# Reshaping an antibody interface with ArsR2

The starting design was an antibody Fv set against a largely acidic face of ArsR2, a putative arsenical resistance operon repressor from Halobacterium salinarum. Its heavy chain made most of the contacts. All structures and binding outcomes described here were computed, not measured.

Target sequence: MVQDATADGVMDASDACCAPPGNVDSDAMATDLQVLSAMGNDTRYELLRRIANADDGVCVCDLEATVGVSQSAVSQALSRLYTAGLVTRRKEGSWRYYEPTETTEVLLETLDDLRGNHE

Starting design: VH: QVQLVQSGAEVKKPGASVKVSCKASGYTFTSYAINWVRQAPRQGLEWMGMILPLFGITRYAQKFKDRVTMTRDTSTSTVYMELSSLRSEDTAVYYCARRSGDSSDTPFEYWGQGTLVTVSS VL: DIVMTQTPLSLSVTPGQPASISCRSSESLQGRGRRRRRYWYLHKPGQPPQLLIYLVSNRASGVPDRFSGSGSGTDFTLKISRVEAEDVGVYYCMQIRLLPATFGGGTKVEIK

In silico complex, binder last:
Amino acid sequence: MVQDATADGVMDASDACCAPPGNVDSDAMATDLQVLSAMGNDTRYELLRRIANADDGVCVCDLEATVGVSQSAVSQALSRLYTAGLVTRRKEGSWRYYEPTETTEVLLETLDDLRGNHE
Amino acid sequence: QVQLVQSGAEVKKPGASVKVSCKASGYTFTSYAINWVRQAPRQGLEWMGMILPLFGITRYAQKFKDRVTMTRDTSTSTVYMELSSLRSEDTAVYYCARRSGDSSDTPFEYWGQGTLVTVSS
Amino acid sequence: DIVMTQTPLSLSVTPGQPASISCRSSESLQGRGRRRRRYWYLHKPGQPPQLLIYLVSNRASGVPDRFSGSGSGTDFTLKISRVEAEDVGVYYCMQIRLLPATFGGGTKVEIK
Repeated sequence: MVQDATADGVMDASDACCAPPGNVDSDAMATDLQVLSAMGNDTRYELLRRIANADDGVCVCDLEATVGVSQSAVSQALSRLYTAGLVTRRKEGSWRYYEPTETTEVLLETLDDLRGNHE
Repeated sequence: QVQLVQSGAEVKKPGASVKVSCKASGYTFTSYAINWVRQAPRQGLEWMGMILPLFGITRYAQKFKDRVTMTRDTSTSTVYMELSSLRSEDTAVYYCARRSGDSSDTPFEYWGQGTLVTVSS
Repeated sequence: DIVMTQTPLSLSVTPGQPASISCRSSESLQGRGRRRRRYWYLHKPGQPPQLLIYLVSNRASGVPDRFSGSGSGTDFTLKISRVEAEDVGVYYCMQIRLLPATFGGGTKVEIK
């Protein structure tokens, strides 16, 4: 708040007190939020970590056996992760398998680096 | 169709910097890392680093980490590799490359045409 | 960093004869299987590197069936059953298990 008396003693209230906020790239923000919101859920995040940590692709049945939610909840969570570009899926025989994307590998490694447990 | 188109050849003096661009098209730009690989004359291929346009996350080879900076512009689907403090041994063809699929185990399949950078006094 | 060692450094081959290139990684394949992939590239002068073999033994699209890959553990091989004039160039093995990605030193293939 800056005072600069005019001839009539009235302070000009148009003075800025700080720098304007930085710009936001709205297309980048939308893409970021799609990924972050897909990860920001207990079931989806657990599934993502289990898929990323597996030696090979993980079949839906194995994932269902390890989490404490319904089959439809697992299917919905995997679909949400797939749509966000965090997992891919392939069919091998009669079974569907999920694998991490490069995006997931990079993001999870970054989180591990921030916690200092990437060894 | 996936395309990576790089900026043109450059001639630089030792100690200068160079910034090479790689414009991507034909796919979702933020979904794939862009990797930078170079080849000096009579040398093999050498990975320099990568940038994932999502969040702008970078990983650099240890050899280059003090001299290389990779950035991206999501509005133009373009990545940039800047190499500073150039030496004559930095004379090379620089390639940008992308994996063949979004699975983390796919190889580099899509390559830019290469950018010759010549460092000479 | 995983070091990839190629042998031989160069080959001079009579047209129609076979060629074999070996690649050895400094670390054995352990843990995450999907992260232990080996790839072969051909680099011809004036062109970007061309993917030949992915996942040890699968030919990339458009690669002739005279090219084959095999291997296990730390040892991987690229074979060309009958070398043709168009096969001249420098061949590289590569790994991309974890960053940094690393290439072999290259094998120059020439026609006698």

Binder residues carry H: or L: for the heavy or light chain, and target residues have no prefix. Numbering is sequential along each chain.

In CDR-H2, H:Leu52, H:Leu54, H:Phe55 and H:Ile57 covered a helical patch including Val35, Leu36, Val106 and Leu107, while H:Arg59 reached Thr110 and Asp113. Glu102 was held by a salt bridge from H:Arg99 and hydrogen bonds from the backbones of H:Ala33 and H:Asp102. CDR-L1 met a target loop at Asp55. Each trial modified the best design so far, the incumbent.

## Trial 1: H:D105Y

Carrying H:D105Y, the binder was predicted to roughly match the starting design, which remained the incumbent. The CDR-H3 aspartate had sat near the like charge of Glu99, whereas tyrosine packed against Glu99 and Asp56. Removing that repulsion looked chemically sensible but was apparently insufficient alone.

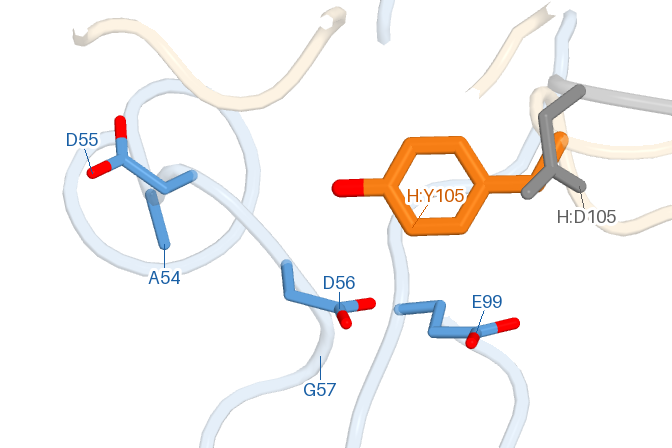
H:D105Y near Asp56 and Glu99, with the old side chain gray, the new one orange and target residues blue. In every panel, a dashed line is a polar contact in that particular model; the text goes by what most predictions agree on, which may be fewer bonds.

## Trial 2: L:L98G

L:L98G appeared to leave predicted binding unchanged and was not kept. This CDR-L3 leucine had no stable target contact, and glycine only grazed Glu105, so there was probably little to lose.

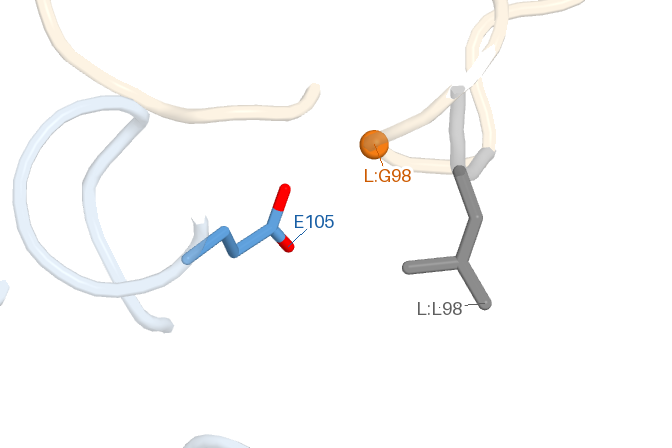
L:L98G beside Glu105, with the old binder superposed on the new pose.

## Trial 3: H:S104A and H:D105Y

Following H:S104A and H:D105Y, the target was predicted to be bound slightly better, and both changes were kept. H:Ser104 had hydrogen-bonded to Glu105. Alanine gave up that bond but still packed there, and also lay against Pro100 with a backbone hydrogen bond. H:Tyr105 again replaced the repulsion with packing, now also bonding to the Asp56 backbone. Since tyrosine alone had been neutral, alanine plausibly helped the loop settle.

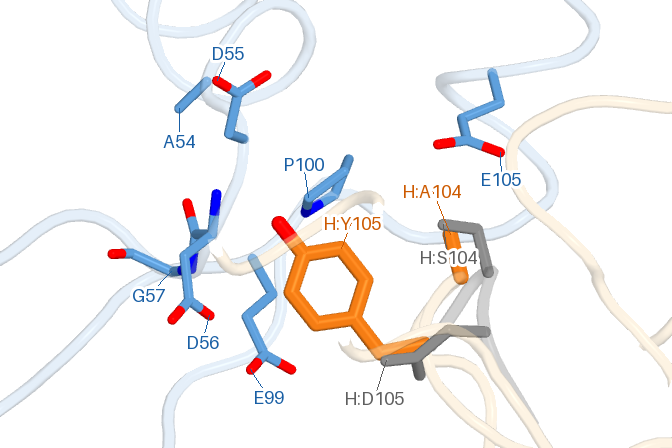
H:S104A and H:D105Y with Asp56, Glu99, Pro100 and Glu105.

## Trial 4: H:F55L and H:T106S

For the H:F55L and H:T106S variant, the computed verdict was no real difference, and the incumbent stayed. H:Phe55 had spanned Asp32, Val35 and Leu107, while the smaller leucine reached only Leu107. New packing of H:Met50 on Val106 may have compensated. Neither H:Thr106 nor its replacement engaged the target steadily.

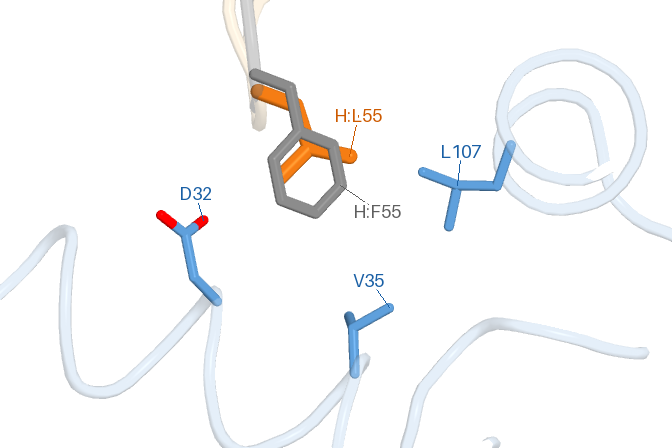
H:F55L near Asp32, Val35 and Leu107.

## Trial 5: L:R97K and L:L98H

L:R97K with L:L98H probably made no difference to binding, by the prediction, and neither was retained. In CDR-L3, the arginine had brushed Glu105, whereas lysine formed a salt bridge with Asp55. Histidine lost the packing on Glu105 that L:Leu98 had acquired in trial 3, so gain and loss may have cancelled.

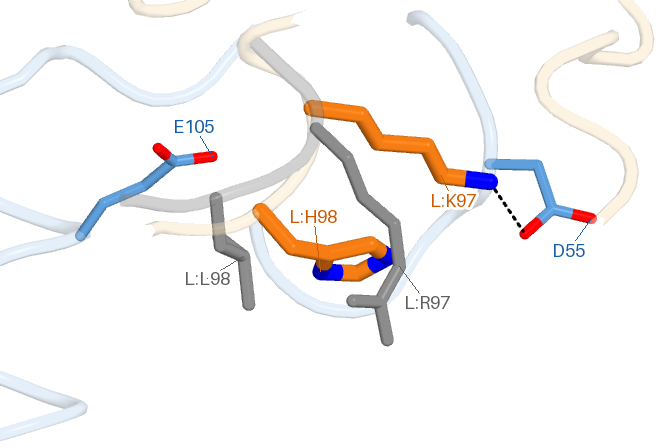
L:R97K and L:L98H with Asp55 and Glu105.

## Trial 6: H:R99H and H:A104S

With H:R99H and H:A104S in place, predicted engagement was far worse than the incumbent's, and the pair was discarded. The binder could not be placed reliably, leaving no new contacts to interpret. Serine alongside H:Tyr105 had been tolerated in trial 1, which pointed to H:R99H. Histidine is shorter than arginine and mostly uncharged, so it presumably could not sustain the salt bridge from CDR-H3 to Glu102.

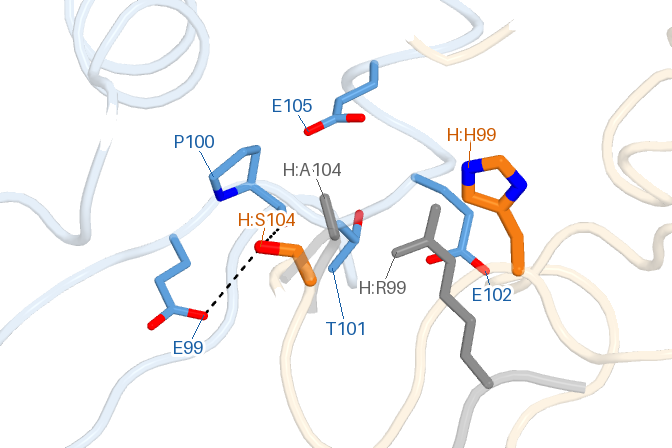
H:R99H and H:A104S with Pro100, Glu102 and Glu105.

## Trial 7: H:F55I and L:R34N

Carrying H:F55I and L:R34N, the binder formed a modelled interaction about as strong as the incumbent's and was set aside. Isoleucine kept only Leu107 of the phenylalanine's partners, and asparagine reduced a salt bridge with Asp55 to a glancing contact. New backbone bonds from L:Arg32 to Ala52 and Asn53 may have offset these losses.

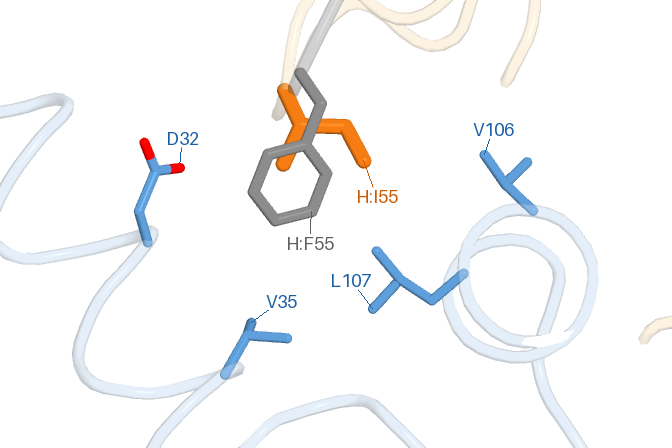
H:F55I near Asp32, Val35, Val106 and Leu107.

## Trial 8: L:L98G

L:L98G, on this newer background, appeared to have no effect on computed binding and was dropped. Leucine's packing on Glu105 gave way to faint contacts with Glu105 and Glu109, suggesting that it had been worth little.

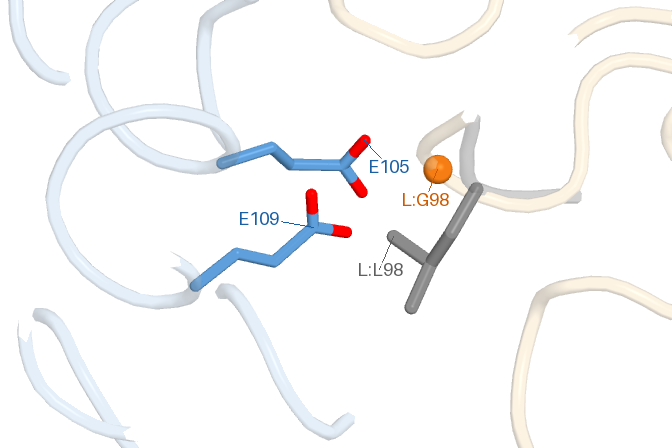
L:L98G near Glu105 and Glu109.

## Trial 9: L:Q30R

After L:Q30R, the target was expected to be bound about as well as before, so the incumbent stood. The CDR-L1 glutamine had no lasting contact, and arginine merely skimmed Asp55. Its charge suited the acidic loop, but it formed no salt bridge.

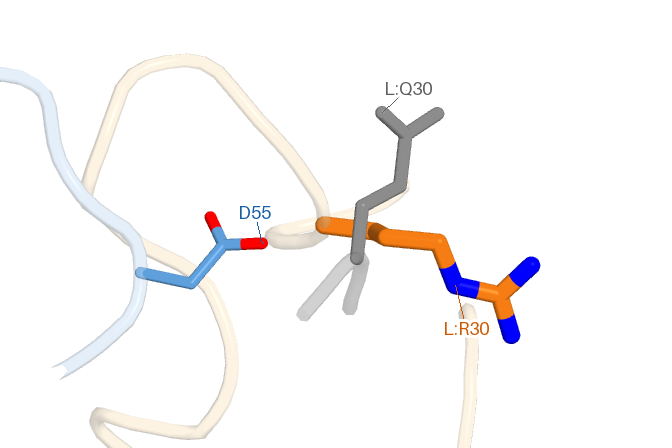
L:Q30R beside Asp55.

## Trial 10: H:F55L and H:D102P

The prediction judged H:F55L with H:D102P inconsequential, and neither was carried forward. Leucine retained Asp32 but lost Val35 and Leu107. In CDR-H3, proline preserved the backbone bond to Glu102 while shifting the packing from Thr101 to Thr88. Either change could have masked the other.

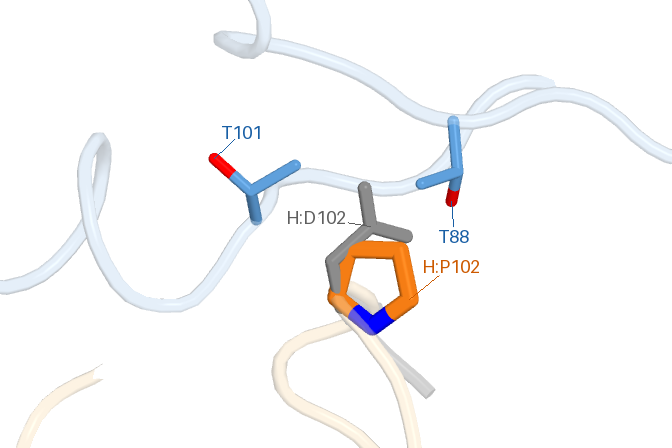
H:D102P near Thr88 and Thr101.

## Trial 11: H:D102P and L:Q30R

H:D102P with L:Q30R probably improved binding, according to the prediction, and became the incumbent. Proline again traded Thr101 for Thr88 and kept the Glu102 bond. L:Arg30, like the glutamine, had no steady partner.

Because L:Q30R alone had been neutral, proline seemed to contribute, perhaps by stiffening the loop and removing a negative charge near an acidic surface. Whether it needed the arginine remained unresolved.

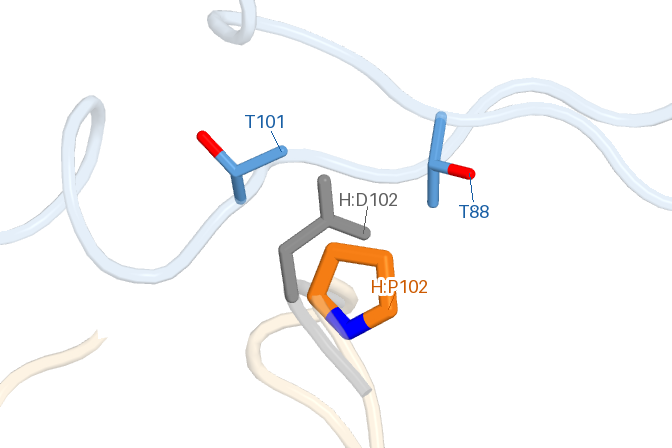
H:D102P with Thr88 and Thr101.

## Trial 12: L:L99G

With L:L99G in place, the target was engaged slightly better in the model, and the change was kept. A marginal contact from this CDR-L3 position to Glu109 became an equally marginal one to Glu105. The contacts did not explain the gain.

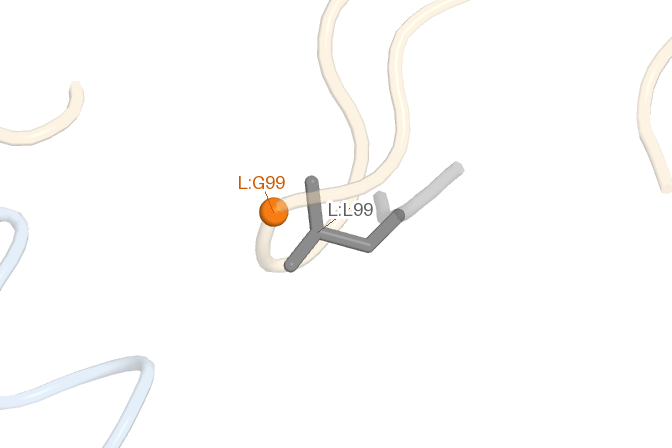
L:L99G with the old binder superposed on the new pose and no target residue close enough to draw.

## Trial 13: L:R38L and L:L98G

Carrying L:R38L and L:L98G, the binder formed a stronger predicted interaction than the incumbent and replaced it. Where L:Leu98 had packed on Glu105, glycine offered a backbone hydrogen bond, a better chemical partner for a carboxylate. Neither L:Arg38 nor L:Leu38 made steady target contact, but elsewhere in CDR-L1, L:Arg30 bonded to the Ala52 backbone, L:Gly31 bonded to the Asp55 backbone, and L:Arg35 packed against Asp56.

L:L98G had twice been neutral, so the gain may have reflected a reshaped CDR-L1, the newly adjacent L:Gly99, or cooperation among the changes.

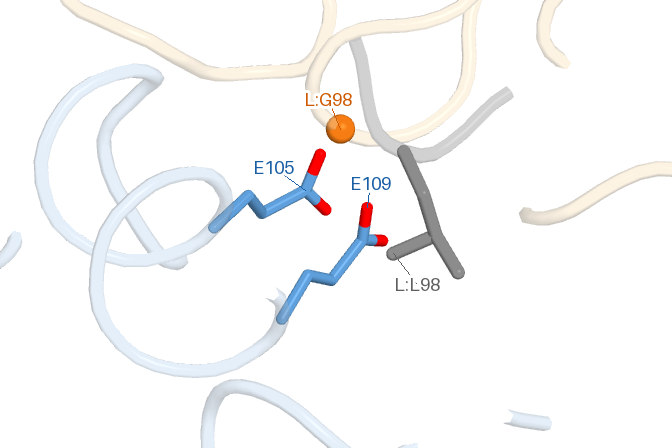
L:L98G with Glu105 and Glu109.

## Trial 14: H:F55L and L:P100R

H:F55L with L:P100R appeared to impair predicted binding and was rejected. Leucine contacted Val35 instead of Leu36, while arginine, like the CDR-L3 proline, scarcely reached Glu109. Nearby, H:Leu52 lost Val106 and H:Arg59 lost a salt bridge to Glu109. Earlier pairs containing H:F55L had been neutral, so removing the proline may have unsettled the interface, although neither change was isolated.

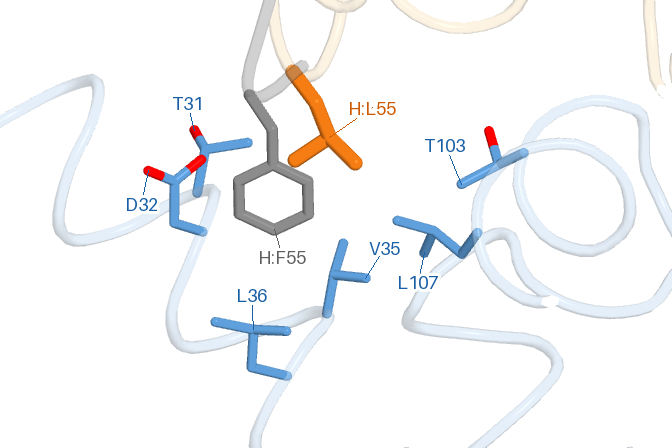
H:F55L near Asp32, Val35, Leu36 and Leu107.

## Trial 15: L:G31R and L:G98N

Following L:G31R and L:G98N, the target was predicted to be bound less well, and the incumbent was retained. Both glycines' backbone hydrogen bonds disappeared. L:Arg31 left Asp55 and found no stable partner, while L:Asn98 only packed against Glu105 and Glu109. New contacts from L:Arg34 to Asp55 evidently did not compensate. Glycine may have allowed a closer backbone approach at either site.

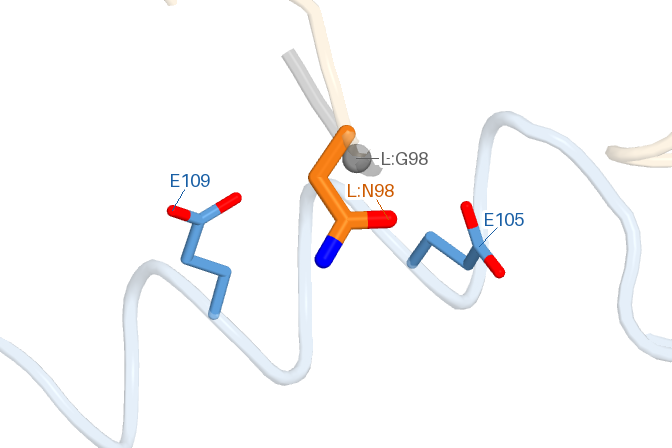
L:G98N near Glu105 and Glu109.

## The final design

The best design emerged from trial 13 and carried H:D102P, H:S104A, H:D105Y, L:Q30R, L:R38L, L:L98G and L:L99G. It was predicted to bind far better than the start, with a confidently modelled interface.

Final sequence: VH: QVQLVQSGAEVKKPGASVKVSCKASGYTFTSYAINWVRQAPRQGLEWMGMILPLFGITRYAQKFKDRVTMTRDTSTSTVYMELSSLRSEDTAVYYCARRSGPSAYTPFEYWGQGTLVTVSS VL: DIVMTQTPLSLSVTPGQPASISCRSSESLRGRGRRRRLYWYLHKPGQPPQLLIYLVSNRASGVPDRFSGSGSGTDFTLKISRVEAEDVGVYYCMQIRGGPATFGGGTKVEIK

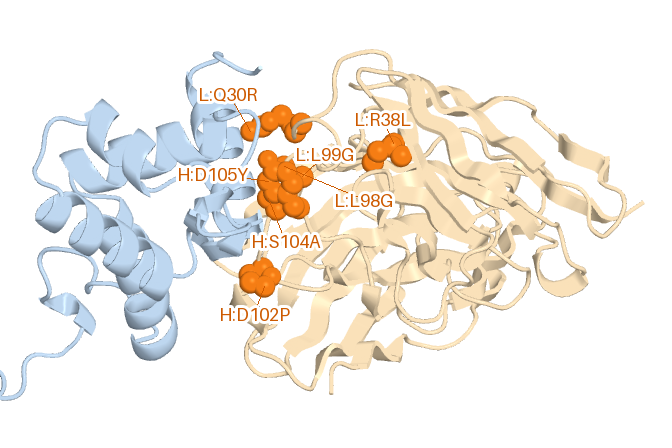
The final complex, with the target pale blue, the binder pale orange and side chains that differ from the start as orange spheres.

## What ArsR2 wanted from a binder

The predictions favored arginines that actually reached carboxylates. The best evidence was for H:Arg99 on Glu102. It was joined by H:Arg59 on Glu109 and Asp113, L:Arg34 on Glu92, L:Arg35 on Asp56 and Glu99, and L:Arg37 on Glu105. Hydrophobic CDR-H2 side chains covered Val35, Leu36, Val106 and Leu107, and no variant that shrank H:Phe55 came out ahead.

In CDR-H3, they favored uncharged residues in combination: H:Pro102 against Thr88, a small H:Ala104 against Pro100, and H:Tyr105 over Glu99. In the light chain, they favored L:Gly31 and L:Gly98, whose backbones bonded to the target, with a slight benefit from L:Gly99. L:Arg30 and L:Leu38 arrived in favorable pairs, without separate proof of their value.

Above all, the predictions argued against histidine in place of H:Arg99. They also disfavored replacing both hydrogen-bonding glycines with larger residues, and combining L:P100R with H:F55L. Even on this acidic surface, simply adding positive charge was not enough to improve predicted binding.